# Fitting a nanobody to the loops of an oxidoreductase

How do you grip a surface where exposed backbone, acidic side chains and nonpolar patches lie side by side? Covering the nonpolar parts is rewarding, but every polar group buried along the way loses its water and needs a replacement partner. That is the problem posed by this site on an NADP-dependent oxidoreductase domain-containing protein from Bacillota.

Target sequence, possibly one domain of the protein: MEYLDLILIHAPKPWADYTGTDGFAAGNLAAWQGLEAAYQAGKVRAIGVANFDQADLQNLLDHGTVAPMVDQVLAHIGKTPLDLIDFAQNHDILVEAHSPFGHGDLVSNSDLQAIAGTYGVTVPQLAVRYLLQLGLAPLPKATSADHMRSNAAIDFVISDADMAKLKAWTGFHYSDETSVFPVYQK

Starting nanobody (VHH): QVQLQESGGGLVQAGGSLRLSCATSTHISRLRAYAWFRQAPGKEREFVAVLRMITDKTDYANSVKNRFTISRDNAKNTVYLQMNSLKPEDTAVYYCAATLRGRNVDREDEYDNWGQGTQVTVSS

Predicted complex (target, then binder):
């Protein structure tokens, strides 16, 4: 748990089926209403969700009373949910990107090393800058990520042409161990 | 329990400027959105501007777009409305409002916390 003052709901992962949005809409709303009560009573400073897609967010926006403040989702070069990001940001929801380095699989990629090389940076620096230029917050918010933002490590700008390449890049695949988890299969 | 106090209203000639202030009794980031509404004589209260506290995104009514700016000063727990190029049509009582909800933040009924209002009068 990264925030003492932030409580999140994960979208339930059915051990049988993750793709049924109708099957979990009422449960998600009921759980959200519990967080809304705590937030409105001043018991927590922020409430949000994790791994909610656009339909999951829309359910809370339509039927709740407090809009989610955060949606923590998988987002990095090669797995960027651009439509979800746009939807969330248009509704004042901060998107926090977990697994910003693809569990390390991005770092060894030669295509990404070549792009990073044109800026004189490493792939981790490219990956963080990419997320920042999309308006995302990379997770974890560990000291190393803050160190990169406060140092010259991310004091560069990825060109619009290269951002387009990175957004469209489809060459990424997780290792076998990672691919068994449904959040990484999206 | 959040108290809002507007100030900075007054009489100004057309083309002039005013800055309204809205001081809050709580830390400004405790709330989800702050808005200004106004009510002209004989008219219903209407939306003017909103500041969303998560992303700092702002929106404005079409009638004030590019002339008014909503902003904040966290250290002073204050939200501002800078009003430039004022017109006689801008004459109204201006209200500061705040909400914990953050949904339809341009709608009056989303706001539970309201100031008393400050009069702005724009002479021709």
């Amino acid at each position: 748990m990264e925030y003492l003052d932030l409580i999140l709901i994960h979208a339930p992962k059915p051990w049988a089926d993750y793709t049924g949005t109708d099957g979990f809409a009422a449960g998600n709303l009921a759980a959200w209403q519990g967080l809304e009560a705590a937030y409105q009573a001043g018991k927590v400073r922020a409430i949000g969700v994790a791994n909610f897609d656009q339909a999951d967010l829309q359910n809370l926006l339509d039927h709740g009373t407090v809009a989610p403040m955060v949606d923590q989702v998988l987002a990095h070069i090669g797995k960027t949910p651009l439509d979800l990001i746009d939807f969330a940001q248009n509704h004042d929801i901060l998107v926090e990107a977990h697994s910003p380095f693809g569990h390390g699989d991005l770092v060894s990629n030669s295509d990404l090393q070549a792009i990073a090389g044109t800026y004189g940076v490493t792939v981790p620096q490219l990956a963080v800058r990419y997320l920042l230029q999309l308006g995302l917050a990379p997770l974890p918010k560990a000291t190393s990520a803050d160190h990169m933002r406060s140092n010259a490590a991310i004091d560069f700008v990825i060109s619009d042409a290269d951002m387009a390449k990175l957004k469209a890049w489809t060459g990424f695949h997780y290792s076998d161990e990672t691919s068994v988890f449904p959040v990484y299969q999206k | 329990q959040v108290q809002l106090q507007e100030s900075g209203g007054g009489l100004v000639q057309a083309g002039g400027s005013l800055r309204l202030s809205c001081a809050t009794s709580t830390h400004i980031s405790r709330l989800r959105a702050y808005a200004w509404f106004r009510q002209a004589p004989g008219k219903e209260r209407e939306f003017v501007a909103v500041l969303r506290m998560i992303t700092d995104k702002t929106d404005y009514a079409n009638s004030v777009k590019n002339r008014f700016t909503i902003s904040r000063d966290n250290a002073k727990n204050t939200v501002y409305l800078q009003m430039n190029s004022l017109k006689p049509e801008d004459t109204a009582v201006y209200y500061c409002a705040a909400t914990l909800r953050g949904r339809n933040v341009d709608r009056e009924d989303e706001y539970d916390n309201w100031g008393q209002g400050t009069q702005v009068t724009v002479s021709s």

Numbering runs sequentially along each chain and follows no antibody scheme. All structures are computed, and the binding verdicts are drawn from those models, with nothing measured. Each variant is built on the baseline, the best design so far, and compared with it. Mutations are always in the binder.

## D109E

Binder D109, in CDR3, has no stable contact with the target. If D109E were adopted, would it be worth keeping for binding?

Prediction: Not especially; binding barely changes.

Glutamate keeps the charge and reaches a little farther, but finds no lasting partner either. The baseline stands.

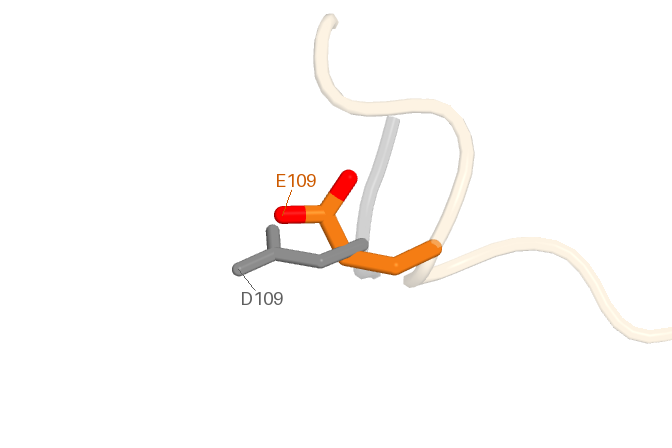
D109E has no target residue close enough to draw; in close-ups, old side chains are gray, new ones orange and target residues blue. The close-ups each come from a single predicted structure, whose polar contacts are dashed; a bond that most other predictions lack is treated as absent in the text.

## L31F and I54V

L31, in CDR1, makes no lasting contact, while I54, in CDR2, rests against target M69, D92 and L94. Would this pair of mutations compromise the binder's hold?

Prediction: Unlikely; the hold probably stays about the same.

F31 only grazes target Y39, and V54 keeps the neighbors isoleucine had. A slightly smaller β-branched side chain seems able to cover this patch. Neither mutation is carried forward.

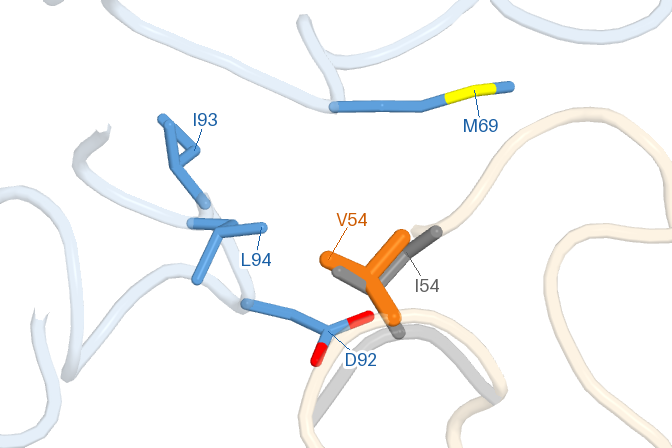
I54V beside target M69, D92, I93 and L94.

## T55D and R103N

T55, in CDR2, lies against target D92 and hydrogen-bonds to it through both backbone and side chain. R103, in CDR3, bonds to the backbone of target L61 and G64 and leans on T65 and A67. Claim: this variant binds better than the baseline. Agree or disagree?

Prediction: Disagree; it binds far worse.

No reliable pose emerges, and the variant is dropped. Aspartate would put a negative charge beside D92, and asparagine lacks arginine's reach. Either could be responsible, and we cannot separate them.

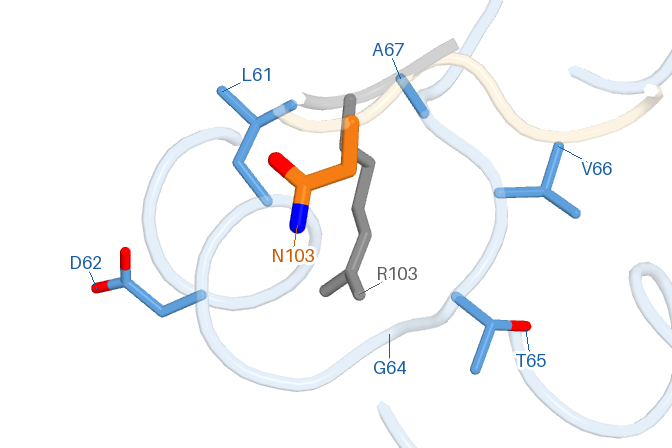
R103N, overlaid on the baseline pose, with target L61, D62, G64, T65, V66 and A67.

## R32F

R32, in CDR1, forms a salt bridge with target D92, hydrogen-bonds to the backbone of A67, P68 and D92, and lies against A67 and M69. For binding, is R32F an upgrade or a downgrade?

Prediction: A large downgrade.

The model cannot place this binder with confidence. Phenylalanine offers nonpolar surface but no charge or side-chain donors, so the target's carbonyls and carboxylate would presumably go unpartnered. R32 stays.

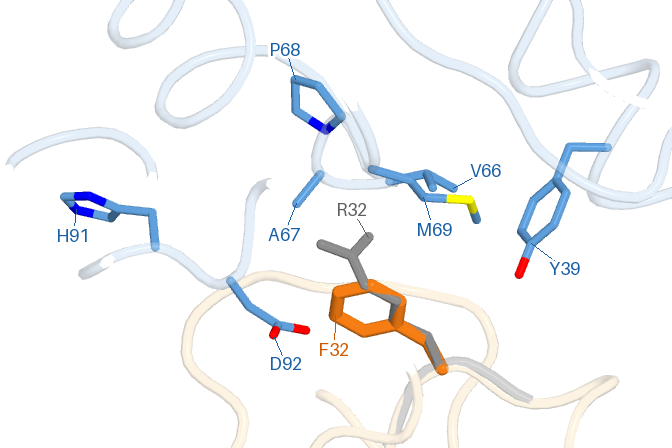
R32F, overlaid on the baseline pose, with target Y39, V66 to M69, H91 and D92.

## R32T and M53N

R32 links the target's A67–M69 loop to D92, while M53, in CDR2, only brushes D92. Does putting small polar residues at both positions give the target a stronger partner?

Prediction: No, a much weaker one.

There is no dependable pose, and we keep the baseline. Threonine can donate a hydrogen bond but is probably too short to span arginine's partners. Losing R32 could explain the result, though M53N may contribute.

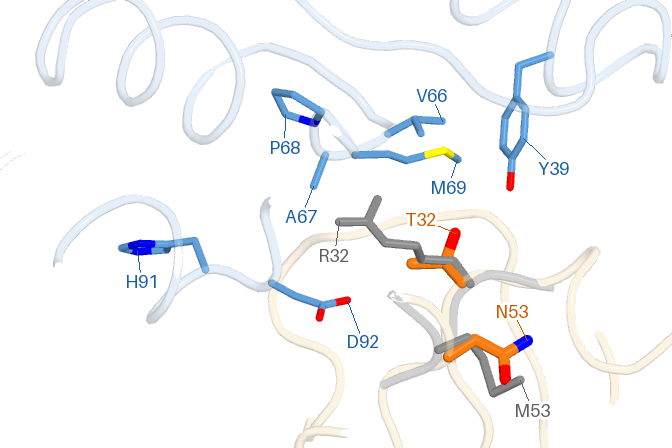
R32T and M53N, overlaid on the baseline pose, with target Y39, V66 to M69, H91 and D92.

## R32E

Now reverse the charge of the arginine that pairs with target D92 and the nearby backbone. Would R32E be worth keeping?

Prediction: No, binding declines sharply.

The pose becomes uncertain. Glutamate cannot donate to carbonyls and should repel D92. Since neutral phenylalanine also fares badly, the shared cause is probably the loss of arginine's charge and donors.

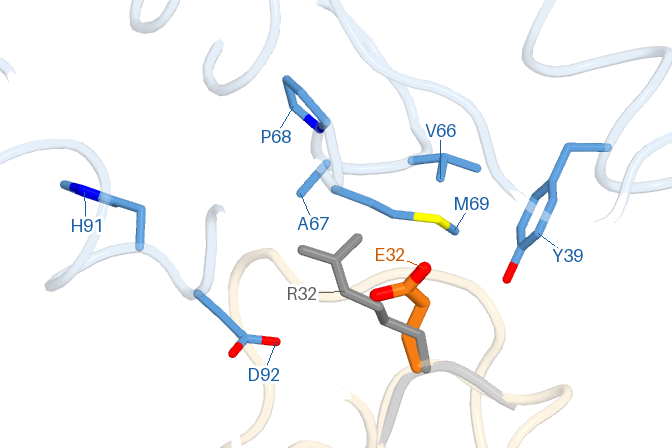
R32E, overlaid on the baseline pose, with target Y39, V66 to M69, H91 and D92.

## R32Y and R52F

Both arginines meet target D92: R32 through its salt bridge and a hydrogen bond, and R52, in CDR2, simply by packing. Would aromatic rings here compromise the hold?

Prediction: Yes, most likely, and severely.

No convincing complex forms in the model, so both arginines stay. A tyrosine hydroxyl seems a poor substitute for a guanidinium group. With R32 gone, we learn little about R52F itself.

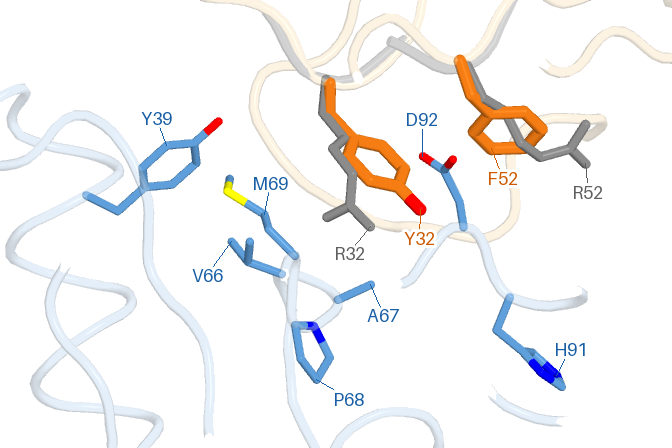
R32Y and R52F, overlaid on the baseline pose, with target Y39, V66 to M69, H91 and D92.

## L31F and R52G

L31 has no steady partner, and R52 rests on target D92 without a salt bridge. Claim: this variant outbinds the baseline. Agree or disagree?

Prediction: Agree, it binds far better.

F31 grazes target Y39, and G52 hardly touches D92. The larger changes are elsewhere. Binder R32 gains a hydrogen bond to the backbone of target H91, and the M53 backbone gains one to D92. T55 shifts its packing from D92 to L94, while binder R101 loses its backbone bond to target A67.

Removing a side chain may let CDR2 settle around D92. L31F shows no benefit alongside I54V, which points toward glycine without isolating it. Both mutations enter the baseline.

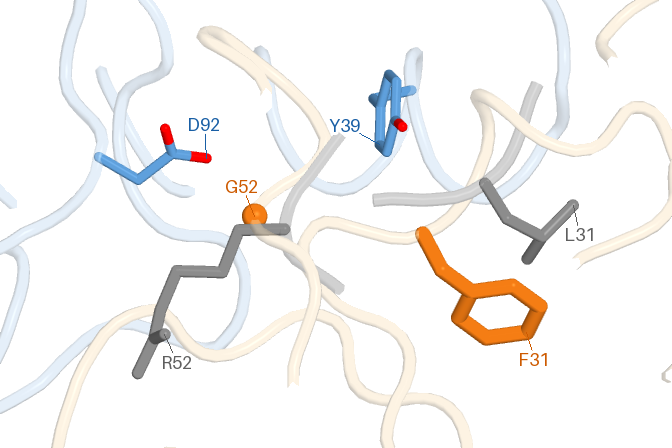
R52G and L31F with target Y39 and D92.

## V105L

V105, in CDR3, has no persistent contact with the target. Is V105L an upgrade or a downgrade for binding?

Prediction: An upgrade.

L105 has no persistent contact either, and binder L100 stops packing against target Q40. The contacts do not explain the gain; an effect on the shape of CDR3 is only a guess. V105L joins the baseline.

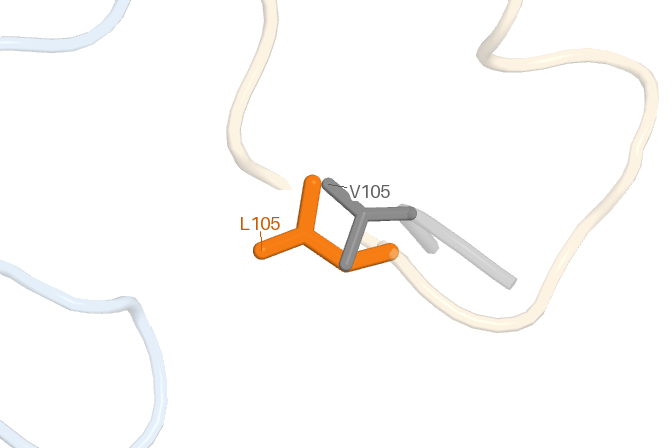
V105L, with no target residue near enough to draw.

## R30L and I54L

In this baseline, R30 of CDR1 hydrogen-bonds to target Y39 through its backbone, and to the Y39 backbone through its side chain. I54 covers target M69, D92 and L94, with a backbone bond to D92. Do leucines here give the target a stronger partner?

Prediction: No, a far weaker one.

The model finds no trustworthy pose, and neither mutation is kept. L30 cannot supply arginine's side-chain bond, and L54 branches differently from isoleucine or valine. Either change might unseat the binder.

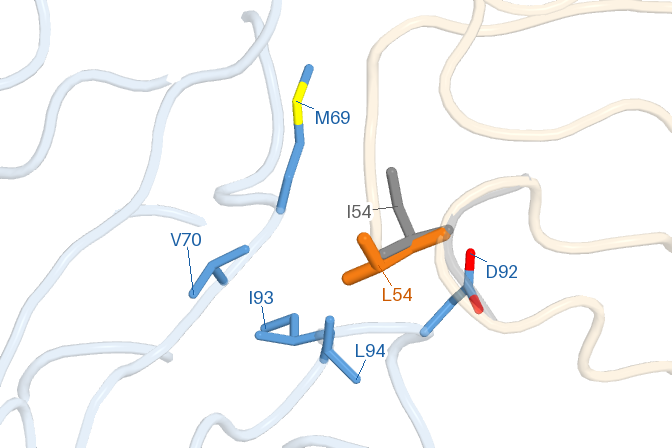
I54L, overlaid on the baseline pose, with target M69, V70, D92, I93 and L94.

## D56N and K57R

In CDR2, D56 skims target D92, and K57 lies against target Q89 and N90. Would these mutations be worth adopting?

Prediction: Not especially; binding is about the same.

N56 still only skims D92. R57 packs and hydrogen-bonds with N90 but leaves Q89, and binder R32 loses its bond to target H91. These exchanges may cancel, or each may count for little. The baseline stands.

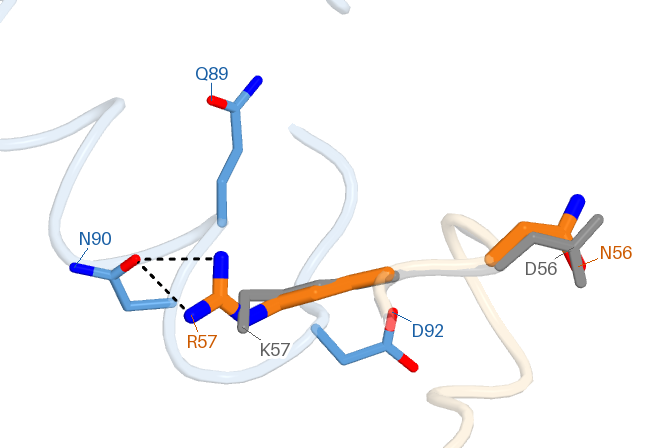
K57R and D56N with target Q89, N90 and D92.

## R30F

This time R30, the hydrogen-bonding partner of target Y39, changes alone. Would R30F compromise the hold?

Prediction: Yes, it would probably weaken it greatly.

The binder adopts a different pose, with F30 against target N151 and I154. Neither leucine nor phenylalanine has a side-chain donor for the Y39 backbone, which suggests that arginine helps fix the binder's orientation. R30 stays.

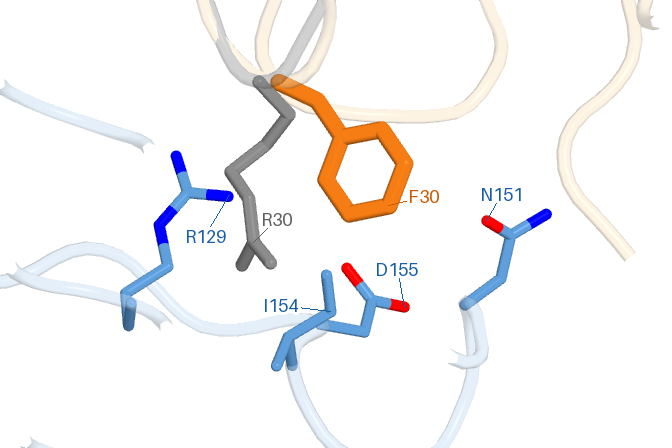
R30F, with the baseline binder overlaid on the variant's pose, near target R129, N151, I154 and D155.

## D56G and K57R

D56 sits at the fringe of target D92, and K57 rests on Q89 and N90. Claim: glycine and arginine make a better binder. Agree or disagree?

Prediction: Disagree; it is about equal.

G56 barely reaches D92, and R57 again bonds to N90. This time R32 keeps its H91 bond, yet nothing is gained. Positions 56 and 57 appear tolerant of these swaps, and the baseline is unchanged.

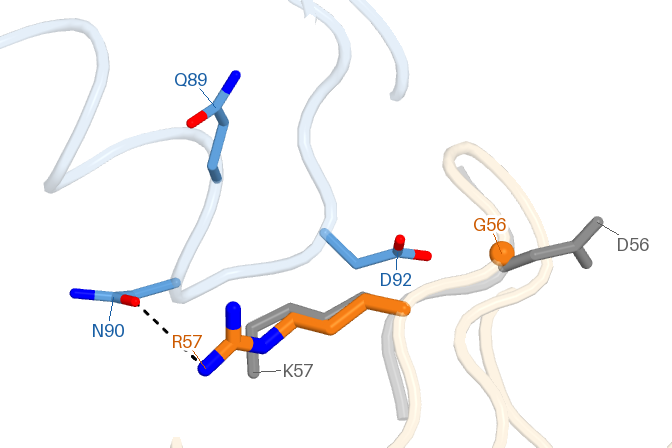
K57R and D56G with target Q89, N90 and D92.

## F31L and G52R

F31 now has no steady contact, and G52 hardly touches target D92. Is restoring the starting residues, with L105 retained, an upgrade or a downgrade?

Prediction: A downgrade.

L31 finds no steady partner, while R52 and T55 pack against D92 again. Binder R32 loses target H91, T55 loses L94, and K57 loses Q89. This largely reverses the earlier rearrangement, consistent with a side chain at 52 getting in the way. F31 and G52 stay.

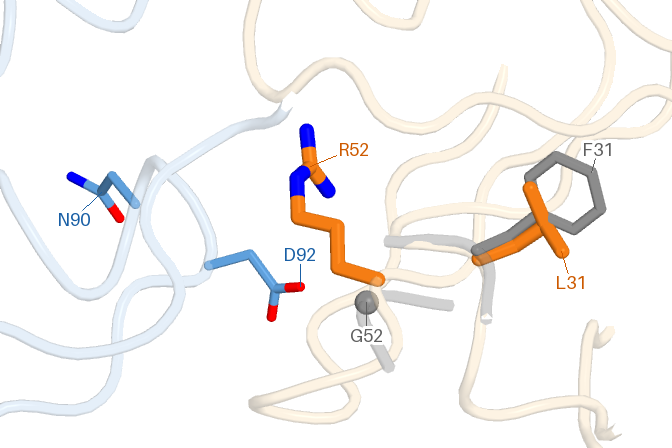
G52R and F31L with target N90 and D92.

## G52L

Here only G52 changes, from its glancing position beside target D92. Does leucine give the target a stronger partner?

Prediction: No, a much weaker one.

L52 and T55 press on D92, while binder R32 loses target H91, T55 loses L94, and K57 loses N90. With F31 untouched, position 52 is responsible. Both leucine and arginine seem to crowd this spot, and a branched, nonpolar group may be especially awkward beside a carboxylate. We keep glycine.

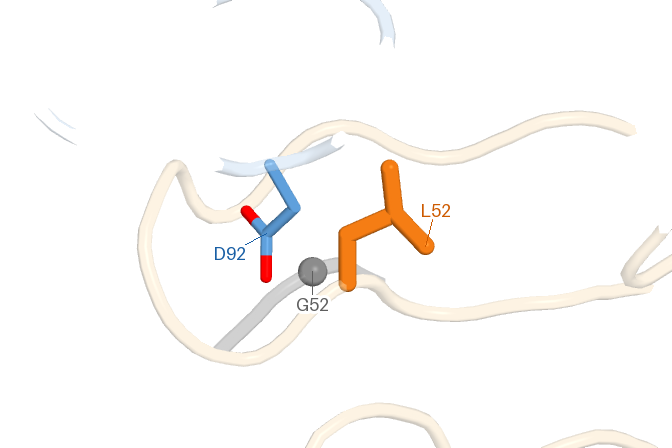
G52L beside target D92.

## G102P

G102, in CDR3, lightly brushes target L61, A67 and H91. Would G102P be worth keeping?

Prediction: No, binding declines.

P102 packs against target A67, H91 and D92. Binder T55 gains packing on D92 and I93, and R103 bonds to the L61 backbone. But R30 loses its bonds to target Y39, and R32 its bond to H91. The rigid ring may shift the binder, buying packing at the cost of more useful polar contacts. G102 stays.

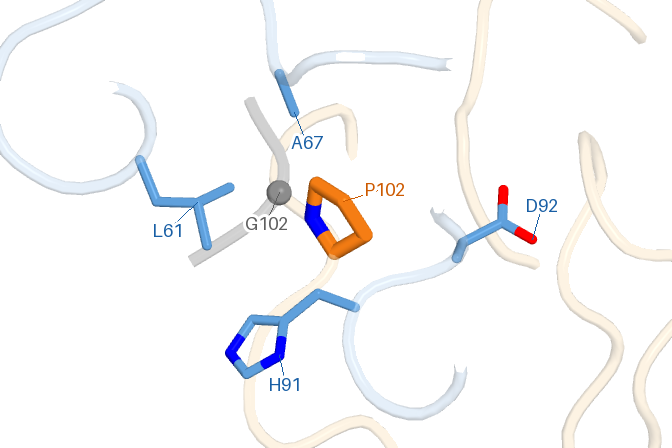
G102P with target L61, A67, H91 and D92.

## What this target asks of a binder

The best design carries L31F, R52G and V105L. It is predicted to bind far better than the start, with a confidently modelled interface.

Final sequence: QVQLQESGGGLVQAGGSLRLSCATSTHISRFRAYAWFRQAPGKEREFVAVLGMITDKTDYANSVKNRFTISRDNAKNTVYLQMNSLKPEDTAVYYCAATLRGRNLDREDEYDNWGQGTQVTVSS

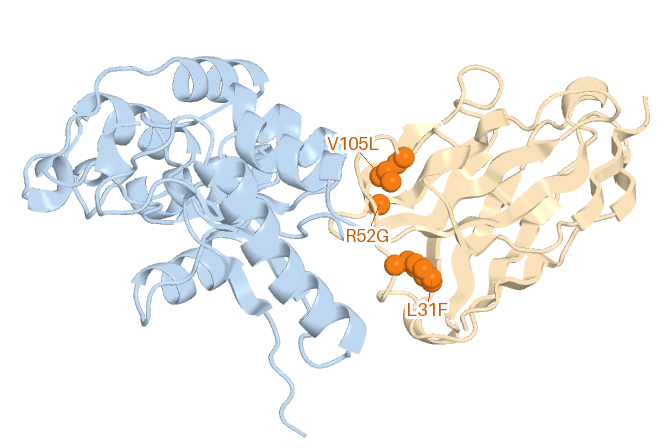
The final complex, with the target pale blue, the binder pale orange and side chains that differ from the start as orange spheres.

The predictions favor a binder organized around target D92 and the exposed backbone nearby. Arginine at binder position 32 pairs with D92 and bonds to the backbone of A67, P68, H91 and D92, while arginine at 30 holds target Y39.

In CDR2, the models favor glycine at 52, apparently so that the backbone of residues 53 to 55 can close around D92. They accept isoleucine, and seemingly valine, at 54 over target M69 and L94. T55 adds a hydroxyl for D92, and lysine or arginine suits 57, beside target N90.

In CDR3, L100 rests on target V66 and pairs its backbone with A67, and R103 forms a salt bridge with target D62. Glycine is preferred to proline at 102, and leucine to valine at 105, the latter for no evident reason.

The predictions argue against replacing R30 or R32, filling the space at 52, or combining T55D with R103N. On this site, extra packing is a poor modelled trade when it costs the target's backbone its hydrogen-bonding partners.